# A nanobody against an alphaproteobacterial VOC domain-containing protein

The starting design is a 121-residue nanobody that engages its target mainly through CDR3, with help from CDR1, CDR2 and the framework. The target is a VOC domain-containing protein from Alphaproteobacteria, possibly one domain of it. All structures and binding effects here are computed, not measured.

Target: MSKLLGIDHIDIVVQDPESMAQFLQSVGFSVHRRTAHGGGSIELIFPGEGEQPILELTSPTDGEGKARPLGLRHLALRASDIQEIFELFHKQGLPVRGEPRVVADTGRTLINLTDPEGGTLQIVDGP

Starting nanobody: QVQLVESGGGLVQAGGSLRLSCAASGYTDGIWAMGWFRQAPGKEREGVAAMKLDDDLALYADSVKGRFTISRDKGKNTVYLQMDSLKPEDTATYYCAARDRSSRGNGYDQWGQGTQVTVSS

Folding the sequences together gives this model.
Amino acid sequence: MSKLLGIDHIDIVVQDPESMAQFLQSVGFSVHRRTAHGGGSIELIFPGEGEQPILELTSPTDGEGKARPLGLRHLALRASDIQEIFELFHKQGLPVRGEPRVVADTGRTLINLTDPEGGTLQIVDGP
Amino acid sequence: QVQLVESGGGLVQAGGSLRLSCAASGYTDGIWAMGWFRQAPGKEREGVAAMKLDDDLALYADSVKGRFTISRDKGKNTVYLQMDSLKPEDTATYYCAARDRSSRGNGYDQWGQGTQVTVSS
């Protein structure tokens, strides 16, 4: 049976991703990956037991120079069968934005929901 | 740890074809997806095609659908990118990448060194 498996990642826009990453490493996070394009982001993981979500620190300006609001960009939950989750949420009347879409940049299928404050809750596939 | 080695790049005329290969070695049982990316000078690296290895589901960027095909040998951790009807805008360094089953976040975990594809008009 398909279900939500946990938090895959949390994407936060911060003013200075390198400075924030350095601070978070001082309290125990590790840098997992960096991207060098699209304005850049830094993925952090806390060394703990079990599966750990990624904290993604995103630049305040995208690769085209457009500003992003600081703060939570999205929470992403992981699903084993994203089509089944889409159908369940759609039947419940949750505000899903369109149908599941496949993204070559990540190798994943995703859906986005609009939360009560107009932001995004994301669902991604994965084991 | 997984290591990725690309091959098959080169110079080709517009309208021509190339086939890229990516061989994975090391702890390959943990790979969930393999993909191809490209980066032209002065541009961001972009995903081109990916394959989920559990069910061989292929994913493509809109710019290459119908021209490029990702495939793999059954029982091997080698993926291929067949590139047909090549255009000058396909000129780029092509990278293979692999995503581990335990990975979280949207990034790929391992990257090859890249192979150059140049399409002349």

Numbering is sequential along each chain. CDR3 lies across target strands bearing Asp8, Arg33, Glu43 and Arg108. Binder Trp32 and Lys52 meet the target's C-terminal end, while framework Phe37 and Gly47 meet target Asp105.

## CDR3 and the neighbouring loops

The first variant changes glycine 107 to leucine and tyrosine 108 to leucine in CDR3, and ranks far lower than the start. No reliable pose emerges. Binder Gly107 had backbone hydrogen bonds to target Arg33 and Glu43, while Tyr108 rested on target Thr106 and bonded to the backbone of target Gly107. Crowding or lost bonding could be responsible.

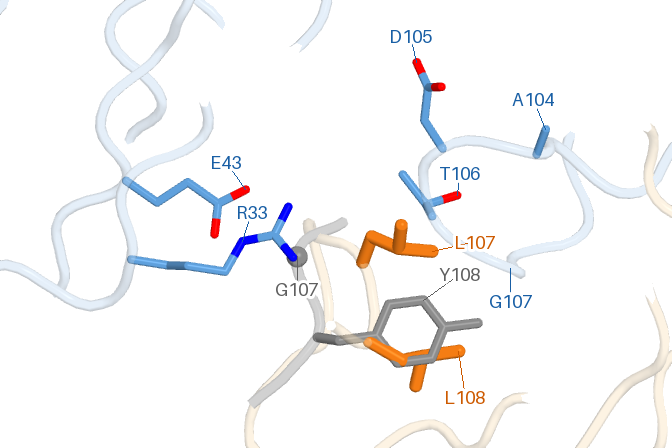
Binder glycine 107 and tyrosine 108 to leucine near target Arg33, Glu43 and Thr106, with old side chains gray, new ones orange and target residues blue. In every panel, a dashed line is a polar contact in that particular model; the text follows the consensus of the predictions, so the two can differ.

Swapping arginine 99 to lysine and asparagine 106 to aspartate in CDR3 is predicted to be advantageous, and this variant becomes the running best. Binder Asp106 turns a hydrogen bond with target Arg108 into a salt bridge, despite nearby target Asp8 and Glu56. Lys99 stops packing on Arg108 but stays near its positive charge, and binder Tyr108 gains a bond to the target Ala104 backbone. The salt bridge plausibly helps, although neither swap is tested alone.

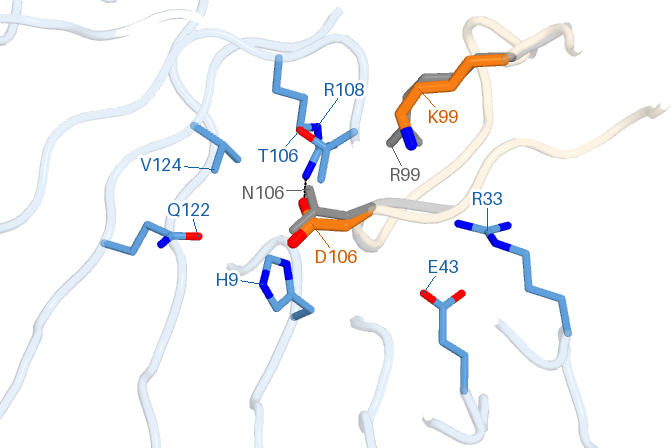
Binder arginine 99 to lysine and asparagine 106 to aspartate, near target Arg33, Thr106 and Arg108.

With leucine 53 to tryptophan in CDR2, the design ranks far below the running best. Neither side chain touches the target consistently. Binder Lys99 gains packing on target Pro127 and Tyr108 loses its Ala104 bond, but these shifts hardly explain so large a drop.

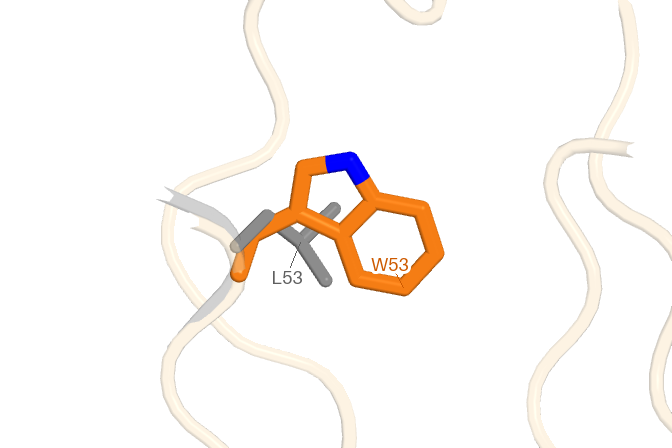
Binder leucine 53 to tryptophan, with no target residue close enough to draw.

Combining tyrosine 108 to leucine with aspartate 109 to serine in CDR3 is predicted to be highly damaging. The complex cannot be modelled with confidence. Leucine lacks the hydroxyl and ring that tyrosine presented to the target loop around Thr106, and serine cannot keep the salt bridge to target Arg33.

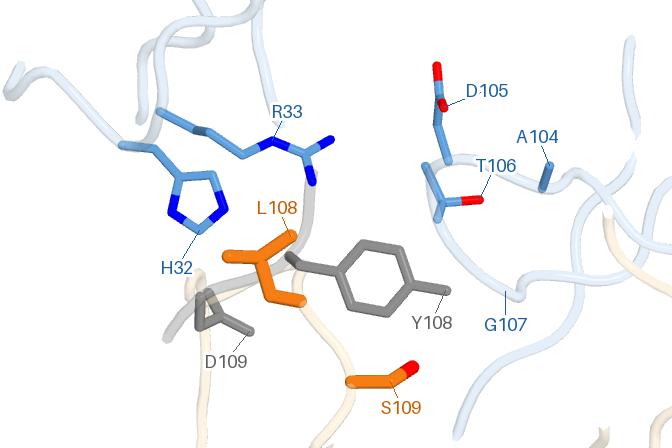
Binder tyrosine 108 to leucine and aspartate 109 to serine, near target Arg33 and Thr106.

A CDR3 variant carrying serine 103 to threonine and tyrosine 108 to phenylalanine ranks much lower. Its placement is uncertain. Binder Ser103 only grazed target Arg33 and Arg108. Phenylalanine keeps the ring but lacks the hydroxyl, which may matter, though threonine's added bulk could too.

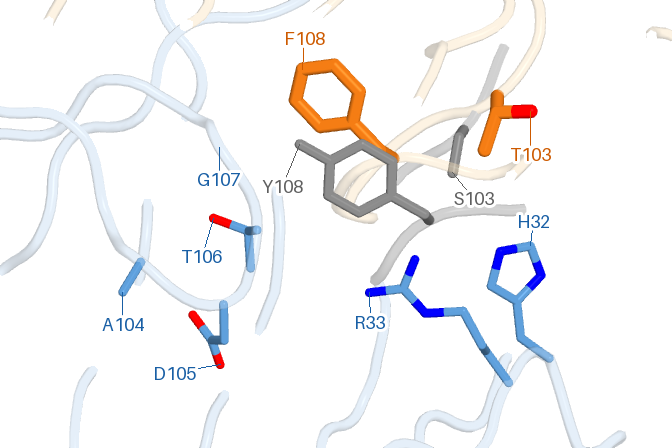
Binder serine 103 to threonine and tyrosine 108 to phenylalanine, near target Arg33, Thr106 and Gly107.

## Around the target's Val102 to Thr109 segment

Changing alanine 33 to valine in CDR1 ranks higher and is carried forward. Alanine made no lasting target contact, and valine just brushes target Gly107. Elsewhere, binder Glu44 now packs on target His37 and binder Arg104 bonds to the target Pro127 backbone, while Tyr108 loses its Ala104 bond. The larger hydrophobic side chain may subtly adjust how the nanobody sits.

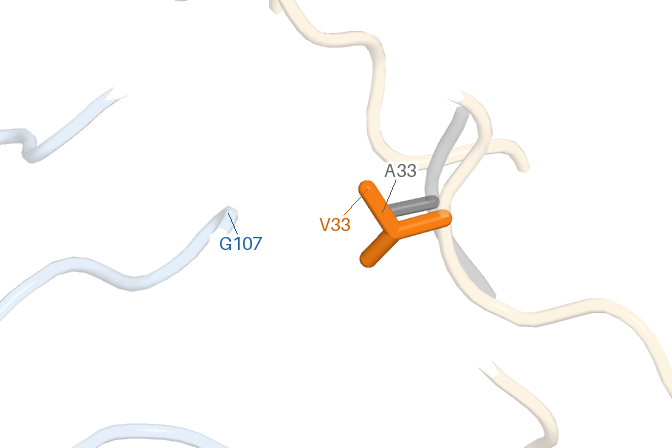
Binder alanine 33 to valine, beside target Gly107.

The CDR2 swap of leucine 59 to arginine is predicted to be strongly damaging. Leucine lay against target Val102 and Gly107. Arginine packs on Val102 and Ala104 and bonds to the Val102 backbone, but the recently gained contacts with target His37 and Pro127 disappear. A long, charged side chain seems to suit this nonpolar patch poorly.

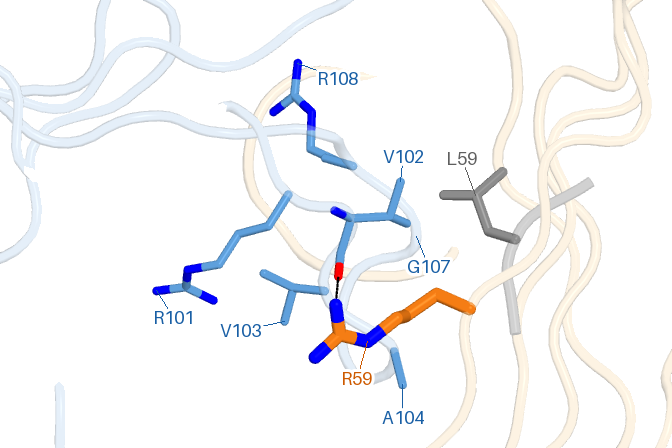
Binder leucine 59 to arginine, near target Val102, Ala104 and Gly107.

## CDR3 against the charged strands

Replacing glycine 107 with proline ranks far lower. No dependable pose is found. Binder Gly107 bonded through its backbone to target Glu43, and proline, with no amide hydrogen and a constrained ring, probably disrupts both that bond and the loop's shape.

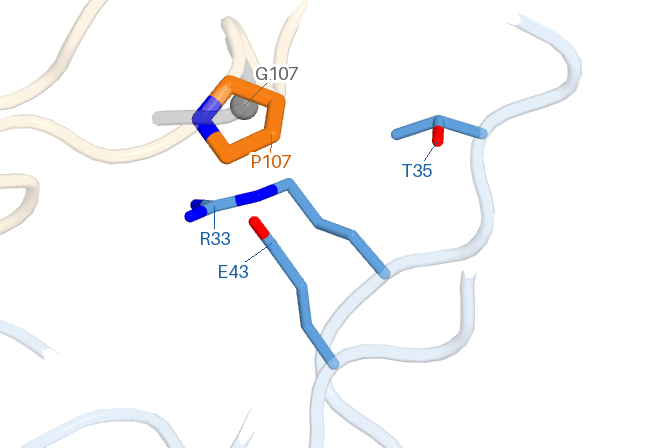
Binder glycine 107 to proline, overlaid on the earlier pose near target Arg33 and Glu43.

A large fall in rank follows the swap of aspartate 106 to histidine. Histidine bonds to target His9, Glu43 and Glu56 and still packs on Thr106, but gives up the salt bridge to target Arg108. Binder Lys99 and Arg104 also lose their bonds to the target backbone. The new contacts apparently cannot compensate.

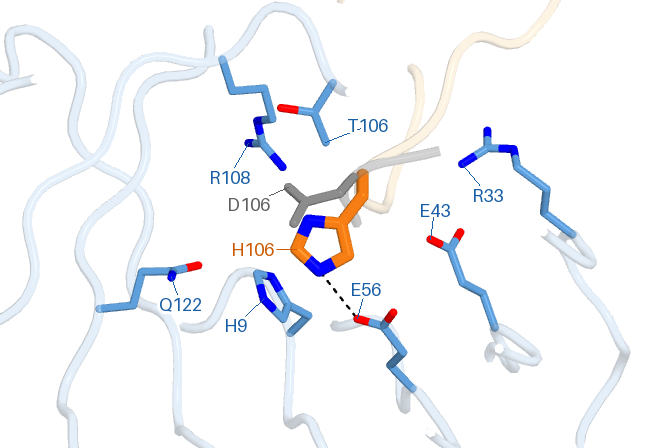
Binder aspartate 106 to histidine, among target His9, Glu43, Glu56 and Arg108.

Shortening lysine 99 to serine is predicted to be severely damaging. The binder has no convincing placement. Although close to the like charge of target Arg108, lysine reached the backbone of target Thr106, and serine is probably too short to do so.

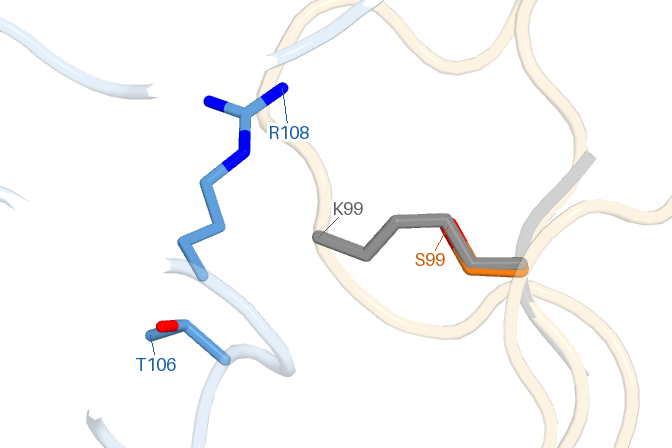
Binder lysine 99 to serine, overlaid on the earlier pose near target Thr106 and Arg108.

Together, serine 102 to arginine and tyrosine 108 to phenylalanine rank far lower. The pose is unresolved. Binder Ser102 had no persistent target contact, whereas Tyr108 bonded to the backbone of target Gly107. The missing hydroxyl is again a suspect, but the added positive charge may contribute.

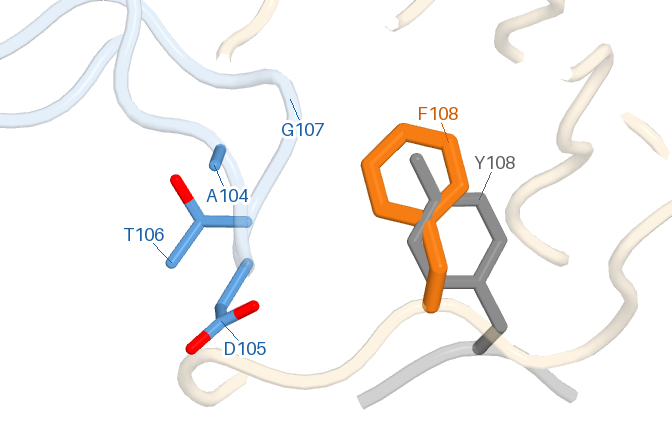
Binder tyrosine 108 to phenylalanine, near target Thr106 and Gly107.

Pairing glycine 105 to alanine with aspartate 109 to asparagine is predicted to be very damaging. No trustworthy complex results. A methyl group could crowd the spot where the binder backbone bonds to target Asp8, and asparagine lacks the charge that paired with target Arg33. Either may be the cause.

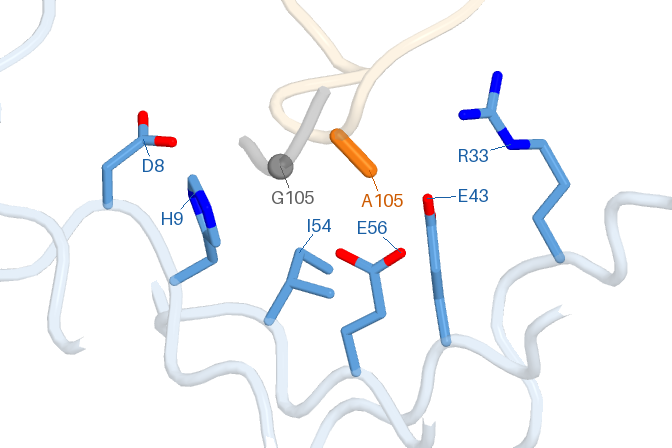
Binder glycine 105 to alanine, near target Asp8, His9 and Glu56.

## Beside target Arg108 and Thr109

In CDR2, lysine 52 to tyrosine ranks far lower. The model settles on no clear pose. Lysine packed along target Arg108, bonded to Thr109 and formed a salt bridge with Asp125, a combination that a bulky neutral ring is unlikely to reproduce.

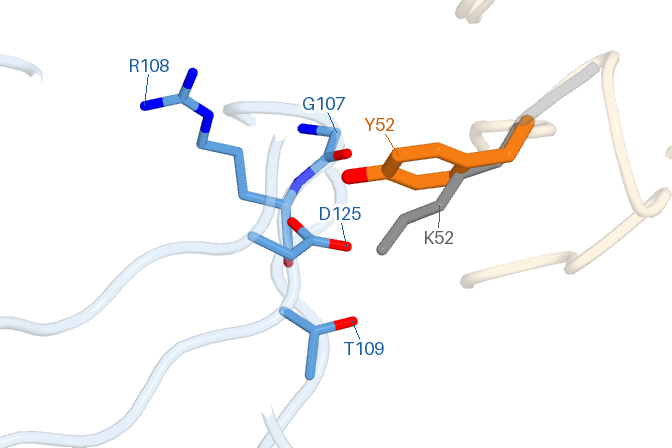
Binder lysine 52 to tyrosine, overlaid on the earlier pose near target Arg108, Thr109 and Asp125.

Exchanging leucine 57 for lysine in CDR2 is predicted to be tolerated, with rank about unchanged, so the running best stays. Leucine had no regular target contact, and lysine only skims target Val102 and Thr109, consistent with a peripheral position. Binder Lys99 loses its Thr106 bond at no evident cost.

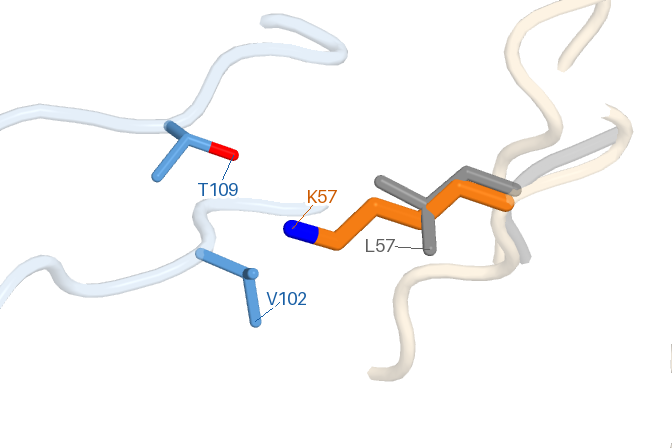
Binder leucine 57 to lysine, near target Val102 and Thr109.

The CDR3 swap of lysine 99 to leucine ranks much lower. No credible pose remains. Leucine cannot bond to the target Thr106 backbone, yet the previous variant managed without that bond. Since arginine and lysine both support a pose and serine and leucine do not, a long, positive side chain may be what matters.

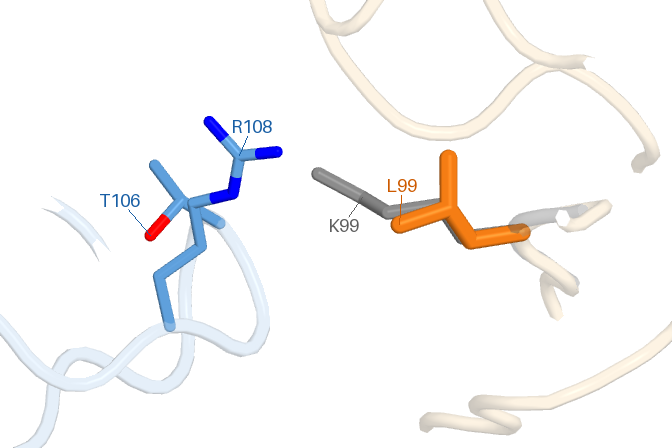
Binder lysine 99 to leucine, overlaid on the earlier pose near target Thr106 and Arg108.

## The interface as a whole

The best design carries alanine 33 to valine, arginine 99 to lysine and asparagine 106 to aspartate. It ranks far higher than the start, with a confidently predicted interface.

Final nanobody: QVQLVESGGGLVQAGGSLRLSCAASGYTDGIWVMGWFRQAPGKEREGVAAMKLDDDLALYADSVKGRFTISRDKGKNTVYLQMDSLKPEDTATYYCAAKDRSSRGDGYDQWGQGTQVTVSS

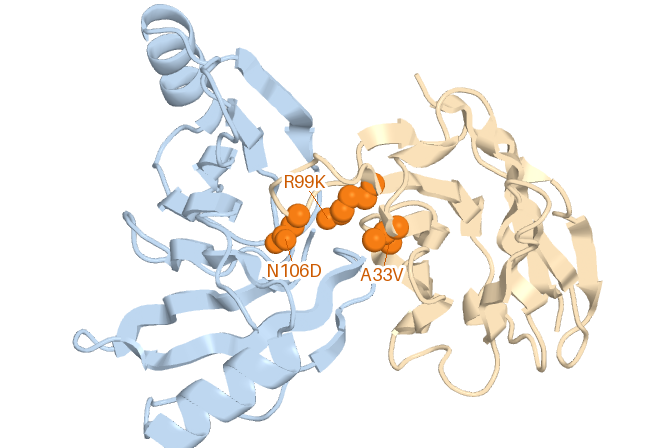
The final complex, with the target pale blue, the binder pale orange and changed side chains as orange spheres.

The predictions favor a binder that complements this target's mixed charges: Asp106 against target Arg108, Lys52 against target Asp125, and a long basic residue at binder position 99. They also favor hydrophobic Val33 and Leu59 near target Gly107, and Gly107 in the binder for its backbone bond to target Glu43. Binder Gly105, Tyr108 and Asp109 appear worth keeping for their bonds to target Asp8, Gly107 and Arg33, respectively, though each was changed only alongside another swap. Binder position 57 accepts leucine or lysine. The predictions argue against large aromatics at binder positions 52 and 53, arginine at 59, serine or leucine at 99, histidine at 106 and proline at 107.